Mutating a minibinder against an AbiEii/AbiGii family toxin

The starting design was a 63-residue minibinder with three helices, set against a mostly helical face of its target, a nucleotidyl transferase of the AbiEii/AbiGii toxin family. All the structures and outcomes described here were computed, and none was measured at the bench.

Target sequence: MLSELFNKALLILDCAKIPEEEWTFGGGTALSLYFHHRESKDIDIFLTEAQYLPFLSPRLNEVAREIVDDYTEASNFVKLRFPEGEIDFVVAPYLTKDYCQIMEINGRKVRLETPEEIIVKKLFYRAENLKIRDIVDITIVYRERKNQVKTIFFIDLSKN

Starting binder sequence: NDDDDHESMSERRKRAFRKWLRILEEFDGVESLEEIAEIFKKHFPTLGLKNFDVEAFIRLFRQ

Along the binder's first helix, Phe17 lay against target Leu123, Phe124, Phe153 and Asp156, Trp20 against target Leu123, Leu130 and Ile135, and Leu24 against target Ile138 and Tyr142. Just past that helix, Asp28 reached target Tyr142, Lys146 and Lys150. The second helix brought Phe40 and Phe44 onto target Ile135, while Phe57 and Leu60 of the third covered the target helix running from Ile132 to Thr139. The binder's tail met the target loop at His36 and His37.

In each round, a script mutated the template, meaning the best design so far, and the variant was compared with it. Mutations always refer to the binder.

1. Asp28Asn, Glu31Gln and Ala56Leu together were expected to weaken binding. In the loop after the first helix, Asp28 had hydrogen-bonded to target Tyr142 and formed salt bridges with target Lys146 and Lys150, and the neutral amide kept none of these bonds. Gln31 only grazed target Arg143, as before, while Leu56 gained packing against target Ile132. The lost charge was a plausible cause, though it was not isolated.

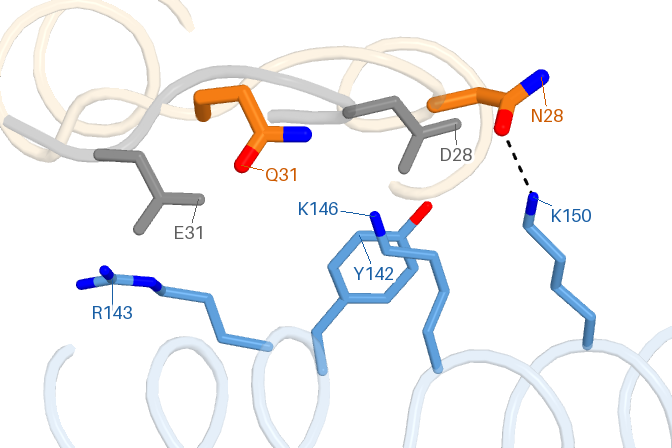
Asp28Asn and Glu31Gln beside target Tyr142, Arg143, Lys146 and Lys150, with old side chains in gray, new ones in orange and target residues in blue. Only one of the repeated predictions is pictured each time, with dashes for its possible hydrogen bonds; a bond that most other predictions lack is treated as absent in the text.

2. Carrying Asp4Asn, the binder was predicted to bind about as well as the template. Neither side chain at this N-terminal position made lasting contact with the target, which probably explains why the charge mattered so little. The mutation was not kept.

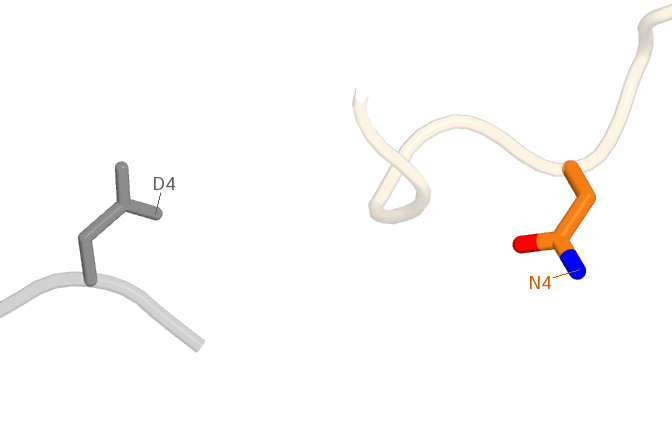
Asp4Asn, with the old binder laid onto the new pose and no target residue near enough to draw.

3. When Leu24Trp, Phe52Leu and Leu60Trp went into the binder, predicted affinity fell. Leu24 had rested on target Ile138 and Tyr142, Phe52 on target Ile132, and Leu60 on target Ile132, Arg133 and Val136. Indole rings may have been too bulky where the leucines had fitted, but the variant could not be placed reliably, and no single mutation could be blamed.

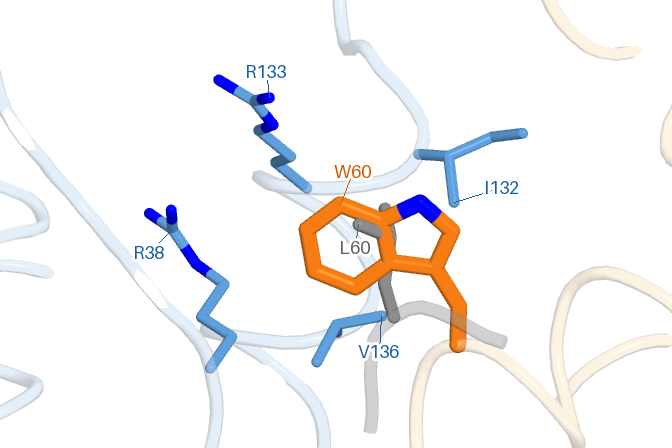
Leu60Trp near target Arg38, Ile132, Arg133 and Val136.

4. Glu31Ser, Phe57Lys and Leu60Glu were expected to weaken binding greatly. On the third helix, Phe57 had covered target Ile135, Val136 and Thr139, with Leu60 extending that patch. Burying a charge means stripping away its water, so lysine and glutamate probably suited this largely nonpolar surface poorly. No dependable arrangement of the complex emerged to confirm that.

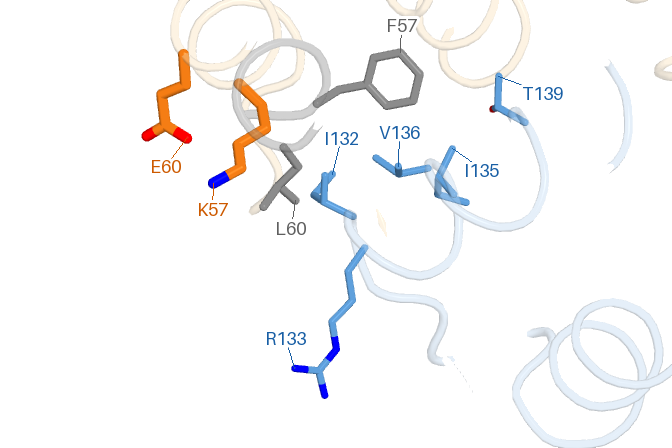
Phe57Lys and Leu60Glu, laid onto the earlier pose, with target Ile132, Arg133, Ile135, Val136 and Thr139.

5. With Glu31Gln alone, the binder was impaired in modelled binding. Both side chains only brushed target Arg143 from their loop, although the acid may have offered a longer-range attraction that the amide lacked. Leu24 gained a backbone hydrogen bond to target Tyr142, but Phe17, Trp20 and Leu24 lost contact with target Leu123, Ile135 and Ile138, respectively.

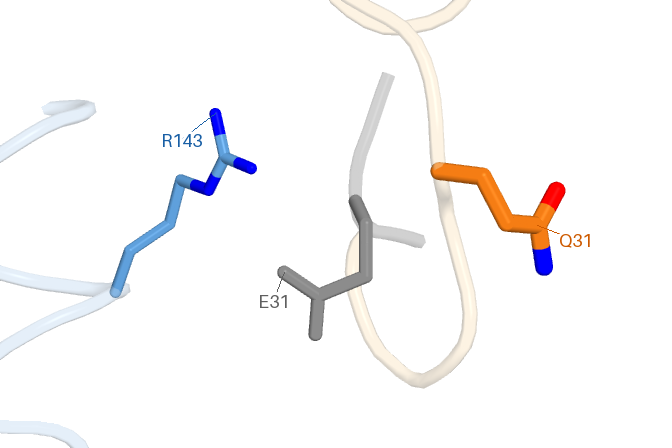
Glu31Gln beside target Arg143.

6. Putting Phe52Met into the binder lowered its computed affinity. From the loop before the third helix, methionine still met target Ile132, so the local contact did not explain the result. Farther off, Phe17 left target Leu123 and Phe124, losses that may have outweighed gains such as a salt bridge from Arg13 to target Asp156.

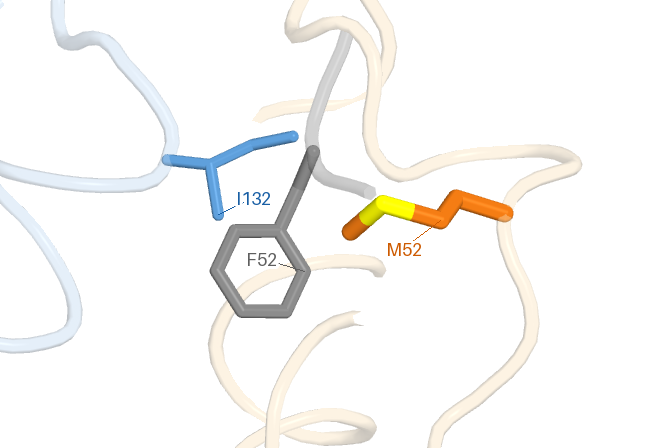
Phe52Met beside target Ile132, with the old binder laid onto the new pose.

7. Asp28Gly was predicted to weaken binding severely, and the variant had no trustworthy placement on the target. Glycine removed the carboxylate that had engaged target Tyr142, Lys146 and Lys150, and it may also have loosened the loop. As a lone mutation, it gave direct evidence that this position mattered.

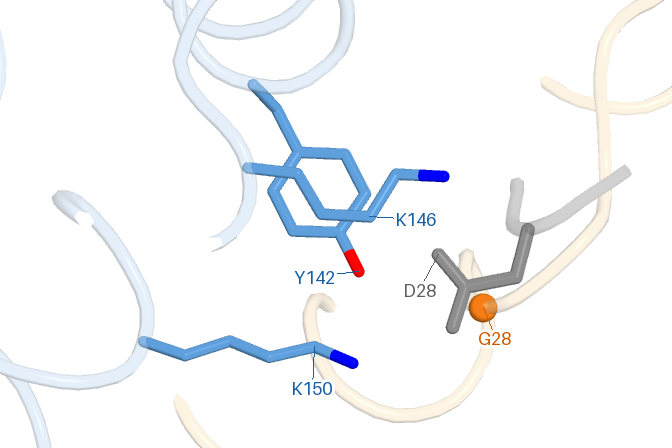
Asp28Gly with target Tyr142, Lys146 and Lys150.

8. Carrying Glu25Asp, the binder fell below the template in predicted binding. Glu25, on the first helix, had only skimmed target Tyr142 and Lys150, whereas aspartate formed a salt bridge with that lysine. However, Phe17, Trp20 and Leu24 lost the same hydrophobic contacts as in round 5. Aspartate is a poorer helix former, and the new ion pair apparently did not repay the disturbed packing.

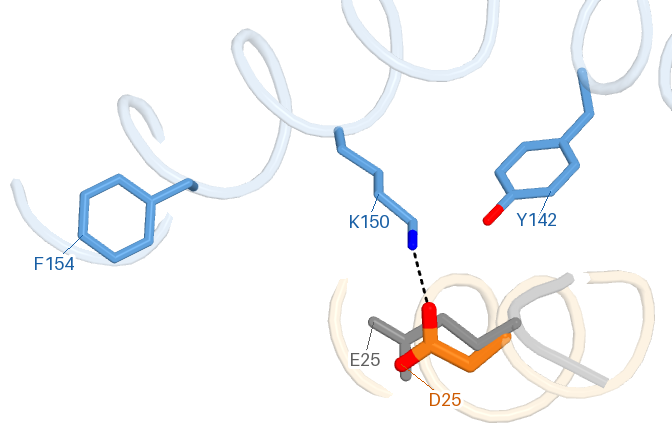
Glu25Asp near target Tyr142, Lys150 and Phe154.

9. When Leu33Pro was introduced, modelled affinity dropped. Leucine had made only glancing contact with target Arg143, and proline made none that persisted. Proline constrains the backbone and may have altered the start of the second helix, since nearby Ile36 lost its packing against that arginine. Trp20 also parted from target Ile135.

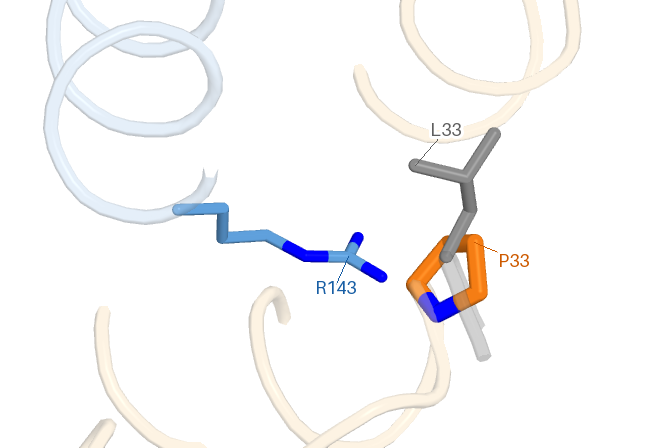
Leu33Pro near target Arg143.

10. Phe27Ile was expected to improve binding, and the variant replaced the starting design as the template. At the end of the first helix, isoleucine leaned on target Tyr142 just as phenylalanine had, so that contact needed no aromatic partner. Lys14 gained contact with target Leu157 and Phe52 with target Ile135, while Arg62 lost packing against target His37. The smaller side chain may have let the binder settle more favorably.

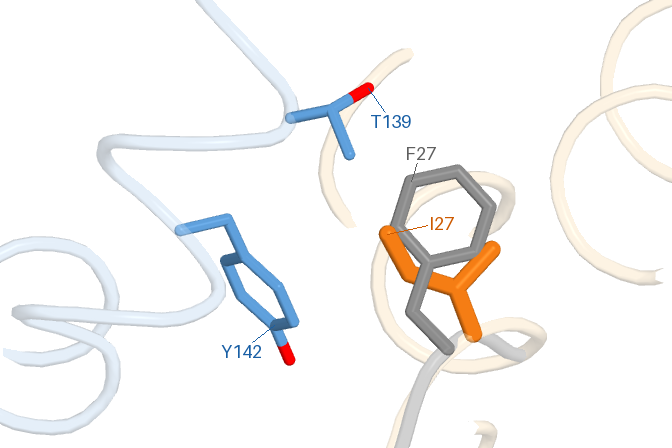
Phe27Ile beside target Thr139 and Tyr142.

11. Carrying Leu24Phe, the binder was essentially unchanged in predicted binding. The ring kept the first helix's contacts with target Ile138 and Tyr142 and reached on to target Val149 and Phe153. This hydrophobic site evidently had room for more, but filling it brought no clear benefit, and leucine stayed.

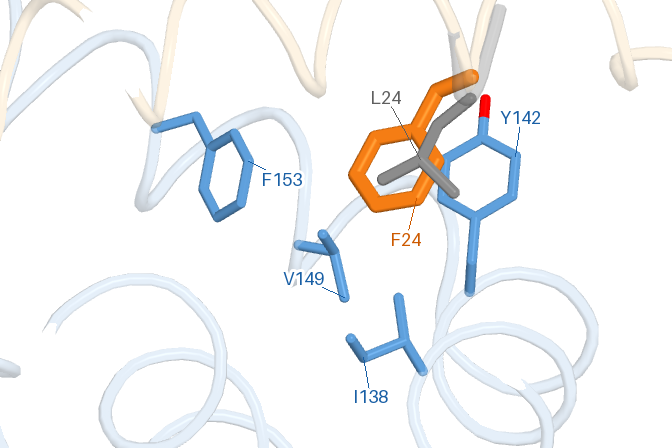
Leu24Phe among target Ile138, Tyr142, Val149 and Phe153.

12. With Gly48Met in the binder, computed affinity fell. Glycine, in the loop after the second helix, had lightly touched target Glu128, whereas methionine reached target Ile135. Trp20 lost that same isoleucine, which suggested competition for it. Leu24 also left target Ile138 and Asp28 lost its hydrogen bond to target Tyr142, although Lys19 gained a salt bridge with target Glu128.

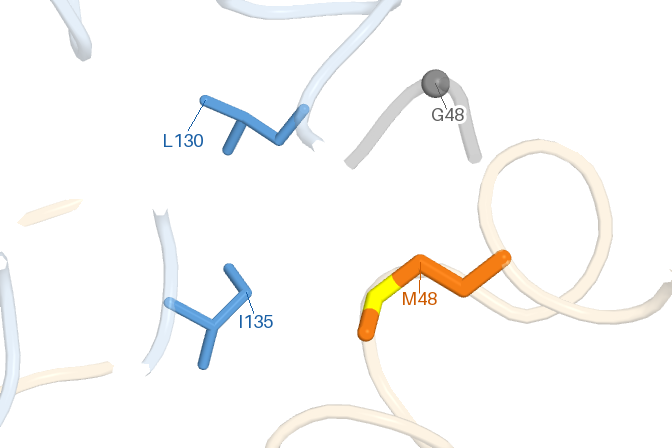
Gly48Met with target Leu130 and Ile135, the old binder laid onto the new pose.

13. Asp28Glu was expected to leave binding about as it was, and it was not adopted. The longer acid preserved the hydrogen bond to target Tyr142 and the salt bridges to target Lys146 and Lys150. Taken with the asparagine and glycine variants, this suggested that the negative charge mattered more than the exact reach.

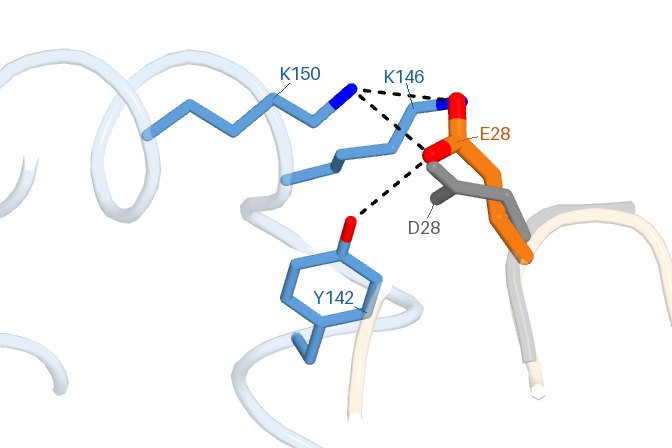
Asp28Glu beside target Tyr142, Lys146 and Lys150.

14. Bearing Trp20Val, Asp28Glu and Ile36Tyr, the binder was greatly impaired in modelled binding, and its position on the target was uncertain. Glutamate had been tolerated alone, so suspicion fell on its companions. Valine could hardly span target Leu123, Leu130, Ile135 and Ile138 as Trp20 had, and tyrosine may have crowded the place where Ile36 met target Arg143.

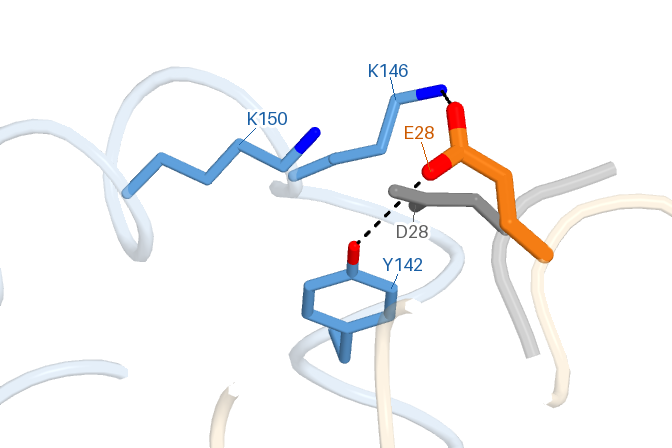
Asp28Glu in the combined variant, with target Tyr142, Lys146 and Lys150.

15. When Arg62Ile went into the binder, predicted affinity rose, and the mutation joined Phe27Ile in the template. By this stage Arg62 had no persistent hold on the target. Isoleucine lay against target His37 and Arg38 and restored the starting design's backbone-to-backbone hydrogen bond with that histidine. A beta-branched residue favors an extended chain, and removing a positive charge near target Arg38 may also have helped.

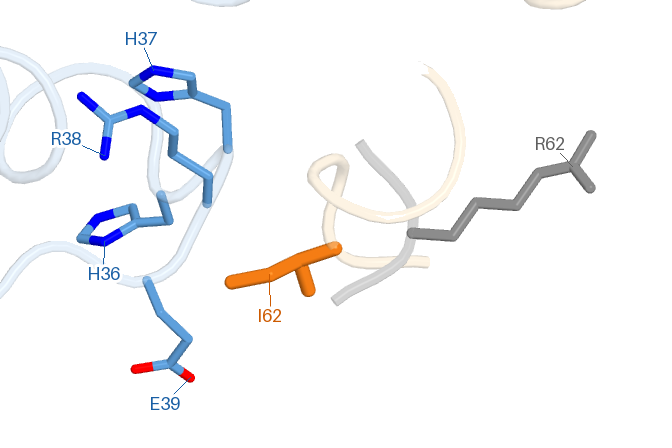
Arg62Ile alongside target His36, His37, Arg38 and Glu39.

16. Asp53Gln, Ala56Pro and Leu60Asp were expected to weaken binding sharply. Position 53 remained at the fringe of target Ile132, but Pro56 lost its slight contact there, and Asp60 gave up leucine's hold on target Ile132, Arg133 and Val136. The binder shifted, with Trp20 trading target Ile135 and Ile138 for target Ala127 and Phe153. Proline in the third helix and a short acid on its nonpolar face were both plausible causes.

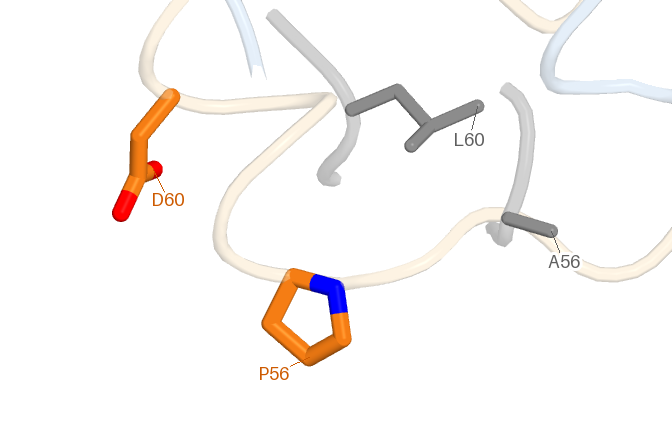
Leu60Asp and Ala56Pro, with the old binder laid onto the new pose and no target residue near enough to draw.

17. Carrying Trp20Phe, the binder was predicted to bind less well than the template. Phenylalanine still reached target Leu123, Leu130, Ile135 and Ile138, so its partners alone did not explain the decline, though a smaller ring may have filled the site less completely. Elsewhere, Arg13 lost target Leu95 and Phe61 lost target Thr139.

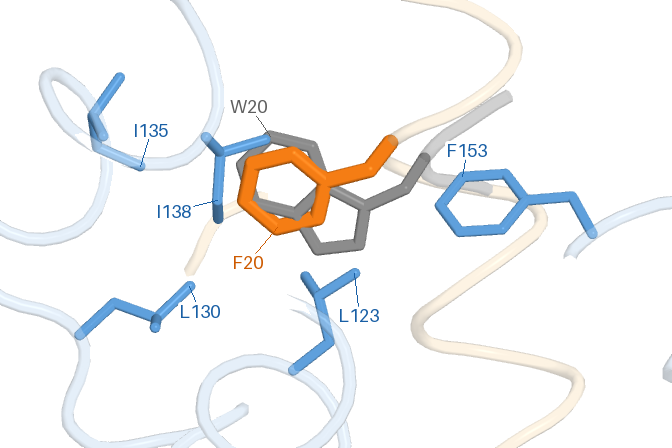
Trp20Phe among target Leu123, Leu130, Ile135, Ile138 and Phe153.

18. Once Phe17Lys, Phe40Leu and Gly48Asn were introduced, computed affinity fell steeply, and no convincing complex was obtained. Phe17 had sat against target Val120, Phe153 and Asp156, and Phe40 against target Ile135, while Gly48 skirted target Ala127, Glu128 and Leu130. A lysine in the mostly hydrophobic site was probably costly despite the nearby acid, but the other mutations may have contributed.

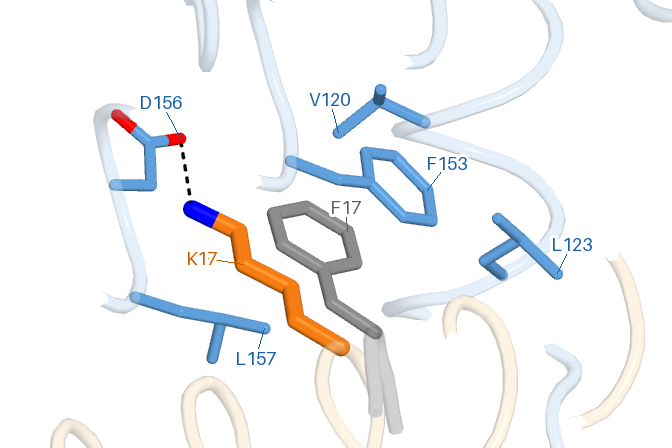
Phe17Lys with target Val120, Leu123, Phe153, Asp156 and Leu157.

19. Leu49Val, Phe52Tyr and Arg59Ser were expected to improve binding, and all were kept. Val49 retained the loop's contacts with target Leu130 and Lys131. Tyr52 only grazed target Ile132, where phenylalanine had covered it and target Ile135, and position 59 had no lasting partner before or after. The likeliest benefit lay elsewhere: Gly48 formed backbone hydrogen bonds with target Asn129 and Leu130, and Lys19 gained a salt bridge with target Glu128. No mutation could be credited individually.

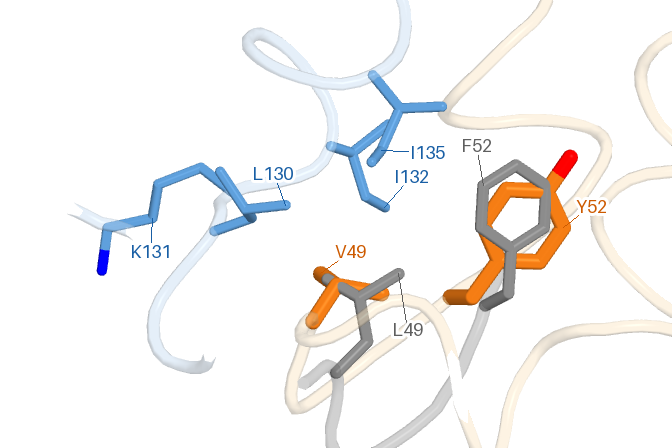
Leu49Val and Phe52Tyr near target Leu130, Lys131, Ile132 and Ile135.

The best design came from round 19 and carried Phe27Ile, Leu49Val, Phe52Tyr, Arg59Ser and Arg62Ile. It was predicted to bind far better than the starting design, and its interface was modelled with confidence.

Final binder sequence: NDDDDHESMSERRKRAFRKWLRILEEIDGVESLEEIAEIFKKHFPTLGVKNYDVEAFISLFIQ

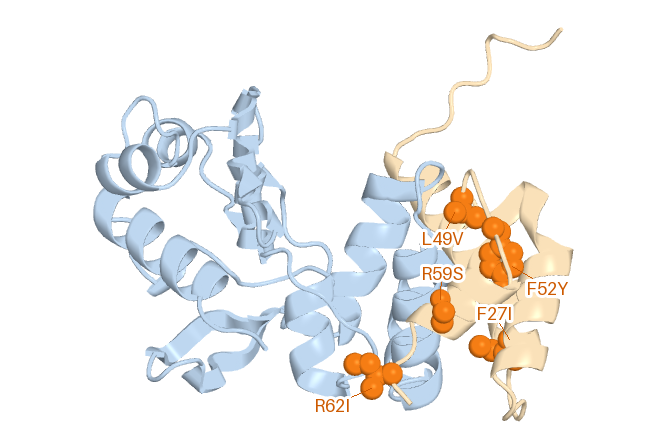
The whole final complex, with the target in pale blue, the binder in pale orange and the side chains that differ from the start as orange spheres.

For this target, the predictions favored a broad hydrophobic face with polar anchors at its edges. On the binder's first helix, that meant Phe17 against target Val120, Leu123 and Phe153, and Trp20 across target Leu123, Leu130, Ile135 and Ile138, where even phenylalanine fell short. Beside target Tyr142, binder position 24 accepted leucine or phenylalanine, and position 27 preferred isoleucine to phenylalanine. Phe40, Phe57 and Leu60 completed the binder's face over target Ile132, Ile135 and Val136, although they, like Phe17, were only ever mutated in combinations.

At the edges, the predictions favored an acid at binder position 28 for target Tyr142, Lys146 and Lys150, and glutamate over glutamine at position 31 near target Arg143. They also favored designs that paired backbone with backbone, through Gly48 at target Asn129 and Leu130 and through Ile62 at target His37. They went against variants that put charges on the hydrophobic face, tryptophans in place of Leu24 and Leu60, prolines in the helices or a side chain at position 48. An added salt bridge or nonpolar contact did not pay in predicted binding when Trp20 and Leu24 lost part of their packing in the same variant.